The target was bacterial adenine phosphoribosyltransferase: MNLRHYVRDIPDYPKKGITFFDITPILSTPKAFRYVIDQLYEKYKDCGADKIVAADARGFIFGAPLALKMGIGFVPIRKPGKLPYKNRCVTYDLEYGSDTLCMHVDAIEQGDKILMIDDLLATGGTAEGMIKLIREAGGEIVGAGFVIQLSFLDGDEVMRAADVKHDFLIGID

The starting binder was a nanobody, numbered sequentially along its chain: QLQLVESGGGLVQAGGSMRLSCAASRNVADDLLGWHRQAPGKQRELVAKIRETITYYADSVKGRFTISRDNTKNTVYLQMNSLKVEDTAVYYCAASPPGSENIYWGQGTQVTVSS

Structure prediction before any mutation:
Amino acid sequence: MNLRHYVRDIPDYPKKGITFFDITPILSTPKAFRYVIDQLYEKYKDCGADKIVAADARGFIFGAPLALKMGIGFVPIRKPGKLPYKNRCVTYDLEYGSDTLCMHVDAIEQGDKILMIDDLLATGGTAEGMIKLIREAGGEIVGAGFVIQLSFLDGDEVMRAADVKHDFLIGID
Amino acid sequence: QLQLVESGGGLVQAGGSMRLSCAASRNVADDLLGWHRQAPGKQRELVAKIRETITYYADSVKGRFTISRDNTKNTVYLQMNSLKVEDTAVYYCAASPPGSENIYWGQGTQVTVSS
Repeated sequence: MNLRHYVRDIPDYPKKGITFFDITPILSTPKAFRYVIDQLYEKYKDCGADKIVAADARGFIFGAPLALKMGIGFVPIRKPGKLPYKNRCVTYDLEYGSDTLCMHVDAIEQGDKILMIDDLLATGGTAEGMIKLIREAGGEIVGAGFVIQLSFLDGDEVMRAADVKHDFLIGID
Repeated sequence: QLQLVESGGGLVQAGGSMRLSCAASRNVADDLLGWHRQAPGKQRELVAKIRETITYYADSVKGRFTISRDNTKNTVYLQMNSLKVEDTAVYYCAASPPGSENIYWGQGTQVTVSS
């Protein structure tokens, strides 16, 4: 299956000169959605993960079905105020200000083996924040899987610098 | 808002050289800058990128093309040497601000390499 055919290129969104890569055709096409989950499963079925960690909101779309297929737990990472109960949070810088990622303080136990899953690797900022959060909780990251990687941006260098092996299903130049 | 304007494209014979320029509407010293190309009937591909002094080149152009920048002019260049017919494409300038997941694109400039 050619997954790239199920990614819609939206020119000039949100502003002129920017191309947005819309994954909703993957989600709405049962064979494509199953194929994504099956490909991630084949990459990670033997990685030894105890839990999948994914970020709000599009990471959940792929992380939760994969966790179910692998027979392991799922840990959501969300923005502040979206997770009732006690949180652990990390703040990281963005182009305009900062962003914060949170998870429950009891979501990860010391020595848990963690697989990271998200829809997109772009600058690597979200992934870097997730890595920090997981490691501060005592988790060991055994891999990171992405549906799309944007080759122009430095996400792959961020992953390499953090010593996290990652994979992707679609490379977009 | 960032605007990118490519120039320098045109017709060149195989074995020749050409230099593309891309002028940015603001200071881009901290931006990730690059060149992509799209040949007829093919998908857009990354050609070269630069952040500060760190460069990357696609295997197909390594040793023949050089990306450089002049921060005083807010301009990025692509020097293309030993041009081949397969280098024929529309060349697009791209930029991304630090920490941004968005990519700003120019309108493109045509490069045609004749045999």

All structures and binding changes described here were predicted by computation rather than measured.

The substitution L32R, in CDR1, left predicted binding essentially unchanged. Leucine had rested against target F152 and L153. Arginine kept both contacts, added salt bridges to target D154 and E157, and hydrogen-bonded to the F152 backbone, while binder K49 lost its own bond to that backbone. The cost of desolvating a charge may have offset the gains, and the starting design remained the template.

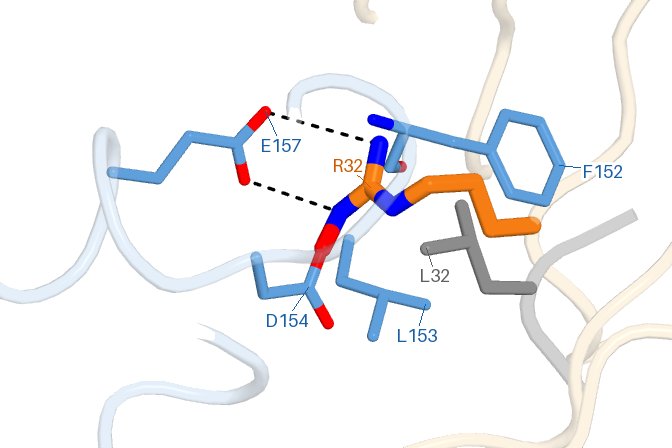
L32R beside target F152, L153, D154 and E157, with the old side chain in gray, the new one in orange and target residues in blue. In every panel, a dashed line is a polar contact in that particular model; a bond that most other predictions lack is treated as absent in the text.

G34F, also in CDR1, greatly reduced predicted binding. Glycine had only grazed target F152, and with phenylalanine the nanobody could not be placed reliably. There was probably no room for a ring.

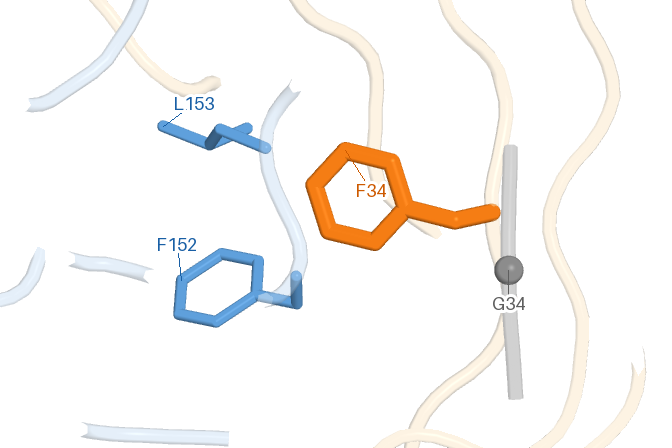
G34F beside target F152 and L153.

In CDR3, A94Y gave a much poorer predicted binder. The alanine methyl group had lain against target F152, and the variant had no dependable binding geometry, suggesting that this space also required a small residue.

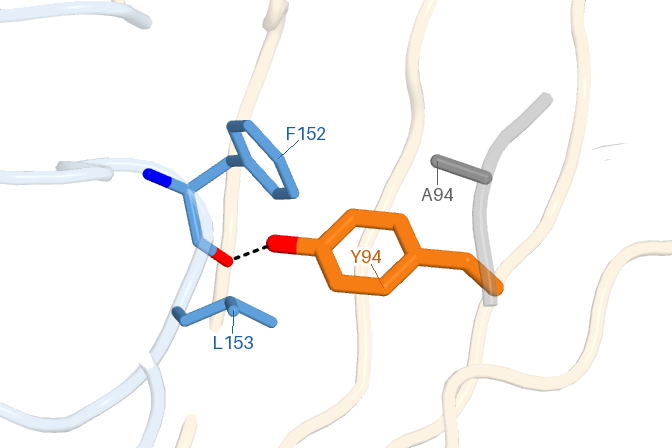
A94Y near target F152 and L153.

With G99L, predicted binding was improved. This CDR3 glycine had merely brushed target L94, E95 and T123, whereas leucine packed against D93, L94 and E95. Its nonpolar side chain plausibly covered surface that glycine had left unused. The variant became the template.

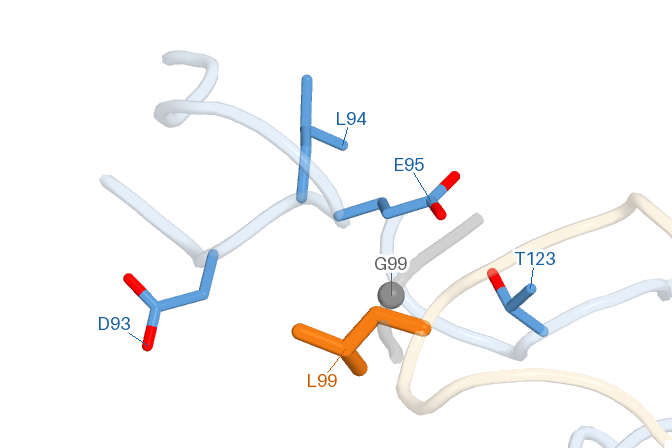
G99L with target D93, L94, E95 and T123.

R51K+I103W sharply reduced predicted binding. In the template, R51 in CDR2 had formed a salt bridge with target D154, and I103 in CDR3 had contacted target F152 and L153. No credible complex emerged for the variant, so the loss of the guanidinium group could not be separated from crowding by tryptophan.

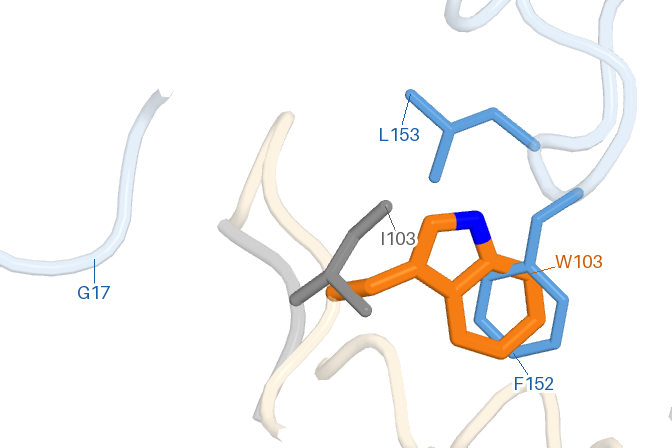
I103W, overlaid on the template's pose, with target G17, F152 and L153.

E52D+N102T produced a much better predicted binder. Neither acid at CDR2 position 52 made lasting contact with the target, and threonine at CDR3 position 102 lay against target G17 as asparagine had. Elsewhere, binder I103 gained a backbone-to-backbone hydrogen bond with G17, while binder S96 lost contact with target F152. The β-branched threonine may have favored an extended backbone suited to that bond, although neither substitution was tested alone. Both were carried forward.

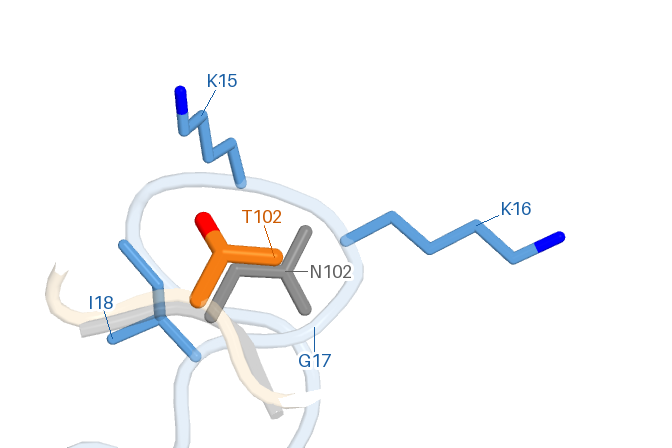
N102T beside target K15, K16, G17 and I18.

Predicted binding was greatly reduced by R51F. Arginine had both packed against target D154 and paired with its charge, and the variant could not be positioned with confidence. A neutral ring cannot form that salt bridge, which probably explained much of the loss.

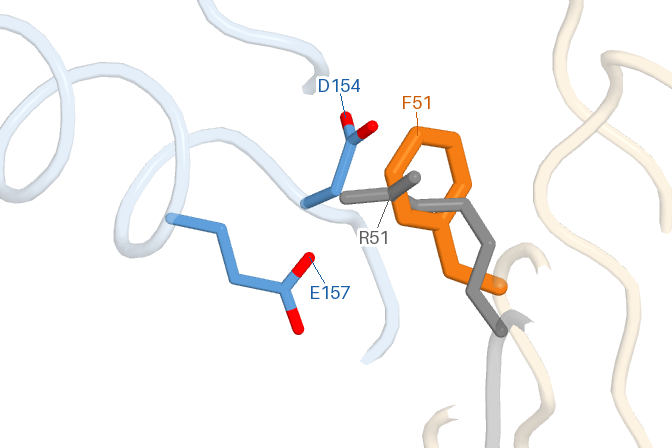
R51F near target D154 and E157.

L33F+I54R+T102N+I103V was a far poorer predicted binder. Binder position 33 stayed at the margin of target F152, and R54 gained a salt bridge to target E157. The restored N102 touched target G17 and I18, while V103 kept its backbone bond to G17 but no longer reached target L153. The return to asparagine may have undone part of the earlier gain, but the contacts did not single out a cause.

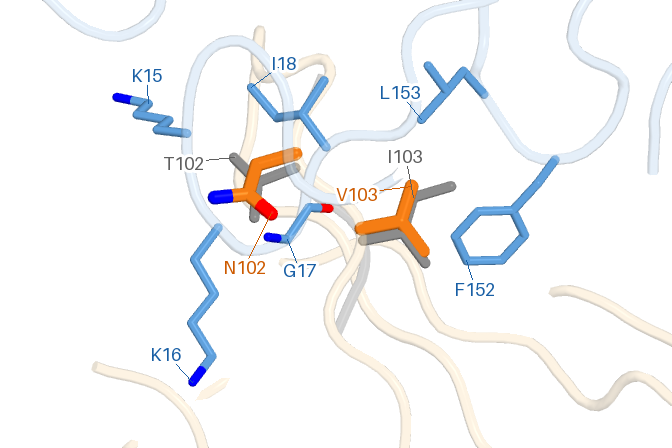
T102N+I103V with target K15 to I18, F152 and L153.

L32I+T102Q made little difference to predicted binding. Isoleucine retained target F152 and L153 and added D154, while glutamine spread across target K15, G17 and I18 and hydrogen-bonded to the K16 backbone. Binder S96 regained target F152, and binder K49 lost its bond to that residue's backbone. The broader contacts brought no net benefit, and the template was kept.

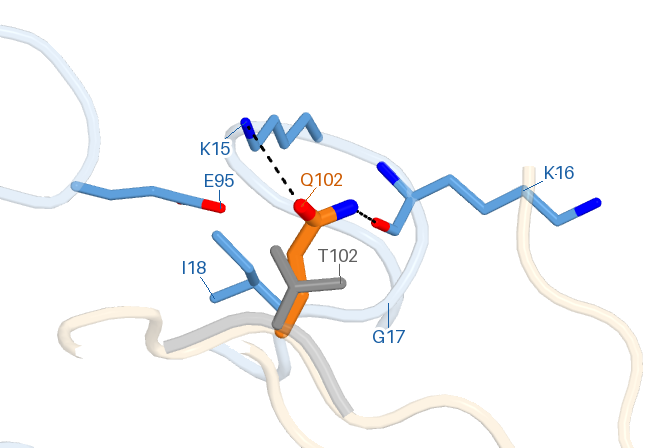
T102Q with target K15 to I18 and E95.

L32I+I54L+P98H+T102A improved predicted binding. I32 again added target D154, L54 and H98 remained peripheral to target E157 and E95, respectively, and A102 preserved the contact with target G17. Framework R44 gained a hydrogen bond to the backbone of target D173, while binder S96 again met target F152 and K49 lost its bond there. A subtle adjustment of the whole interface seemed plausible, but no single substitution could be credited. All four entered the template.

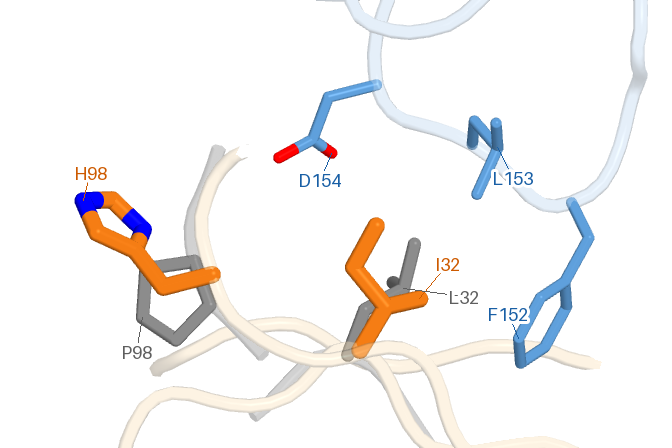
L32I+P98H, shown with target F152, L153 and D154.

With I103V alone, predicted binding was about the same. The shorter valine lost target L153 but kept F152 and the backbone bond to target G17. This tolerance suggested that valine had not been the main liability in L33F+I54R+T102N+I103V, although the template had since changed. Isoleucine was retained.

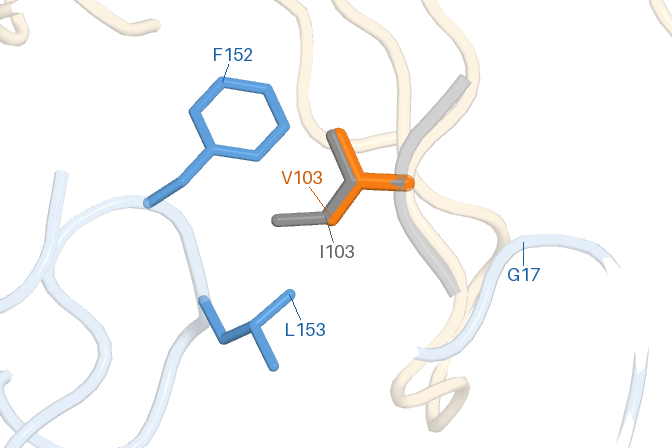
I103V beside target G17, F152 and L153.

I32L+R51Y yielded a poorer predicted binder. Leucine contacted the same target residues as isoleucine, and binder K49 recovered its bond to the target F152 backbone. Tyrosine, however, lost the salt bridge to target D154 and scarcely reached that residue. As with R51F, the missing charge pair was the likeliest explanation.

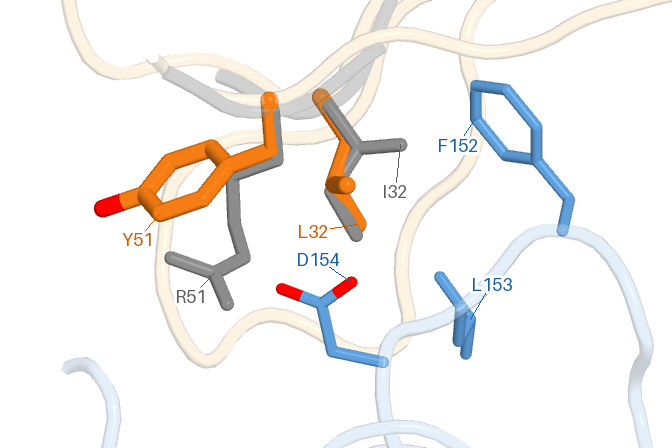
I32L+R51Y with target F152, L153 and D154.

S100H+I103Y strongly reduced predicted binding. Histidine preserved serine's hydrogen bond and packing with target E95, and tyrosine preserved the interactions with target G17, F152 and L153. Elsewhere, binder E101 gained target L153, but R44 lost its bond to target D173 and L99 lost contact with target D93. The two larger side chains may have shifted the nanobody out of its preferred fit.

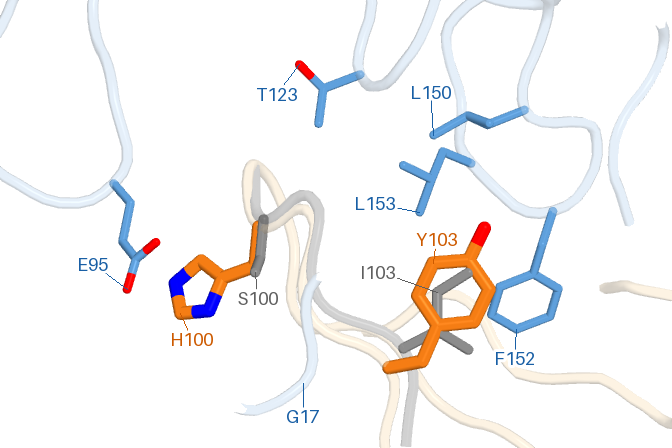
S100H+I103Y among target G17, E95, T123, L150, F152 and L153.

A102D gave a much poorer predicted binder. Alanine had sat against target G17, whereas aspartate contacted I18 and brought a negative charge close to target E95. Binder E101 moved from target I18 to L153, and R44 lost its bond to target D173, although K49 regained its bond to target F152. Repulsion between the carboxylates probably displaced CDR3.

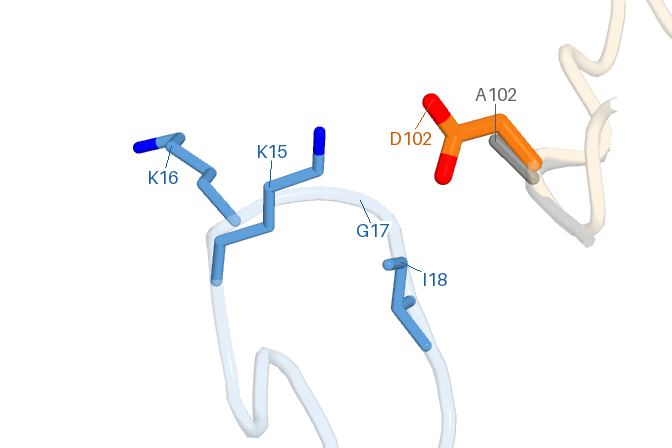
A102D beside target K15, K16, G17 and I18.

For I32V+L33D+L54G+S100M, predicted binding was greatly reduced. No reliable complex was obtained, leaving the cause unresolved. Valine shortened a side chain that had contacted target F152, L153 and D154, and methionine replaced a serine that had hydrogen-bonded to target E95. Binder L33 and L54 had hardly engaged the target, but aspartate and glycine there could have disturbed the nanobody's own structure.

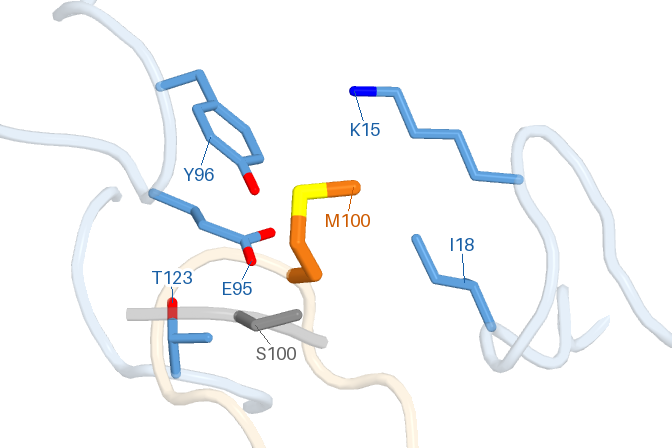
S100M, overlaid on the template's pose, with target K15, I18, E95, Y96 and T123.

L54R+L99R left predicted binding effectively unchanged. R54 formed a salt bridge with target E157, which leucine had only skimmed, but also approached the like charge of target R160. R99 preserved the packing against target D93, L94 and E95 and added a salt bridge to D93. Its long aliphatic stem apparently stood in for leucine, while desolvation and repulsion may have cancelled the new ion pairs. Neither substitution was kept.

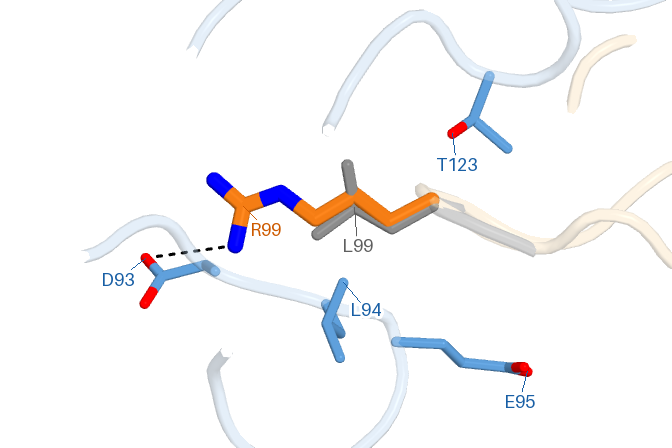
L99R with target D93, L94, E95 and T123.

A29S+E101L was neither a better nor a poorer predicted binder. CDR1 position 29 made no persistent contact in either form. At CDR3 position 101, leucine kept target I18 and exchanged A122 for T123, while binder R44 lost its bond to target D173. The glutamate's charge therefore seemed dispensable, and the template stayed as it was.

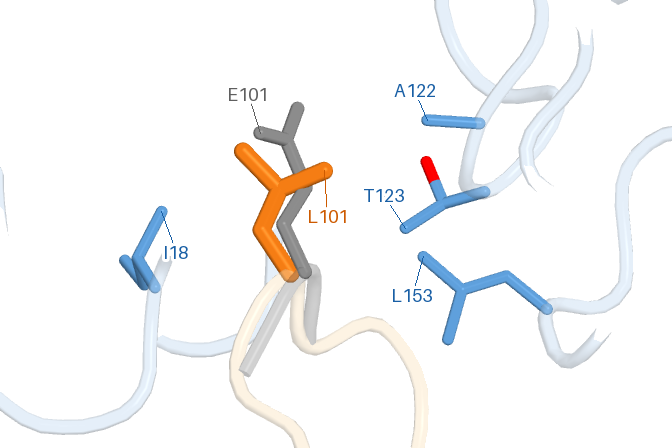
E101L among target I18, A122, T123 and L153.

K49T+L99Q+S100N+A102D severely reduced predicted binding, and no trustworthy arrangement of the complex was found. In CDR2, K49 had packed against target F152, hydrogen-bonded to the S151 and L153 backbones and paired with D156, a network that short, neutral threonine was unlikely to sustain. The substitutions at binder positions 99 and 100 altered the residues facing target D93 to E95. However, A102D had been very damaging alone, so the contribution of the others remained uncertain.

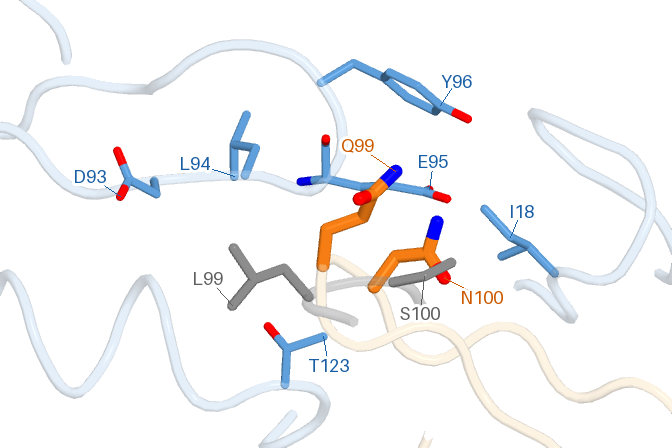
L99Q+S100N, overlaid on the template's pose, with target I18, D93 to Y96 and T123.

The best design overall carried L32I+E52D+I54L+P98H+G99L+N102A and was a far better predicted binder than the starting nanobody, with a confidently modelled interface. Its sequence was: QLQLVESGGGLVQAGGSMRLSCAASRNVADDILGWHRQAPGKQRELVAKIRDTLTYYADSVKGRFTISRDNTKNTVYLQMNSLKVEDTAVYYCAASPHLSEAIYWGQGTQVTVSS

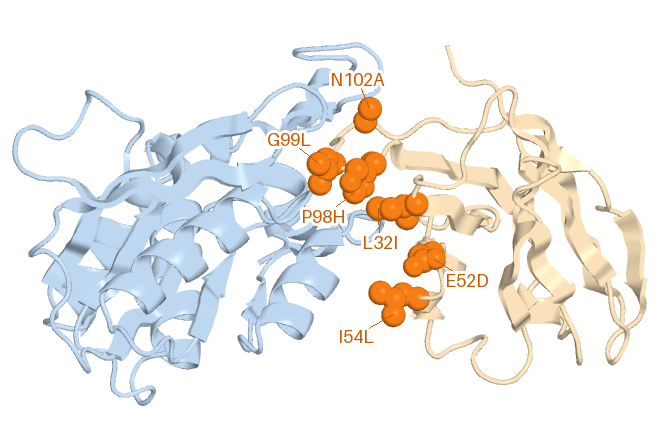
The final complex, with the target in pale blue, the binder in pale orange and side chains that differ from the start as orange spheres.

Taken together, the predictions favored a binder that closely surrounded target F152, using I32, H36, L46, K49, A94, S96 and I103. Medium-sized aliphatic residues suited binder positions 32 and 103, although arginine was tolerated at 32, whereas positions 34 and 94 were best left small. Around this core, they favored the basic K49 and R51 opposite target D156 and D154, with framework R44 and L46 hydrogen-bonding to target D173.

In CDR3, the predictions favored a side chain at position 99 long enough to pack against target D93 to E95, retention of the small hydrogen-bonding S100, and a compact neutral residue at 102, next to the backbone bond from I103 to target G17. The features to avoid were aromatic rings at binder positions 34, 94 and 51, an acid at 102 and, on the evidence of combined substitutions only, added bulk at 100 and 103. Extra salt bridges to the target's acidic residues were not enough to improve predicted binding.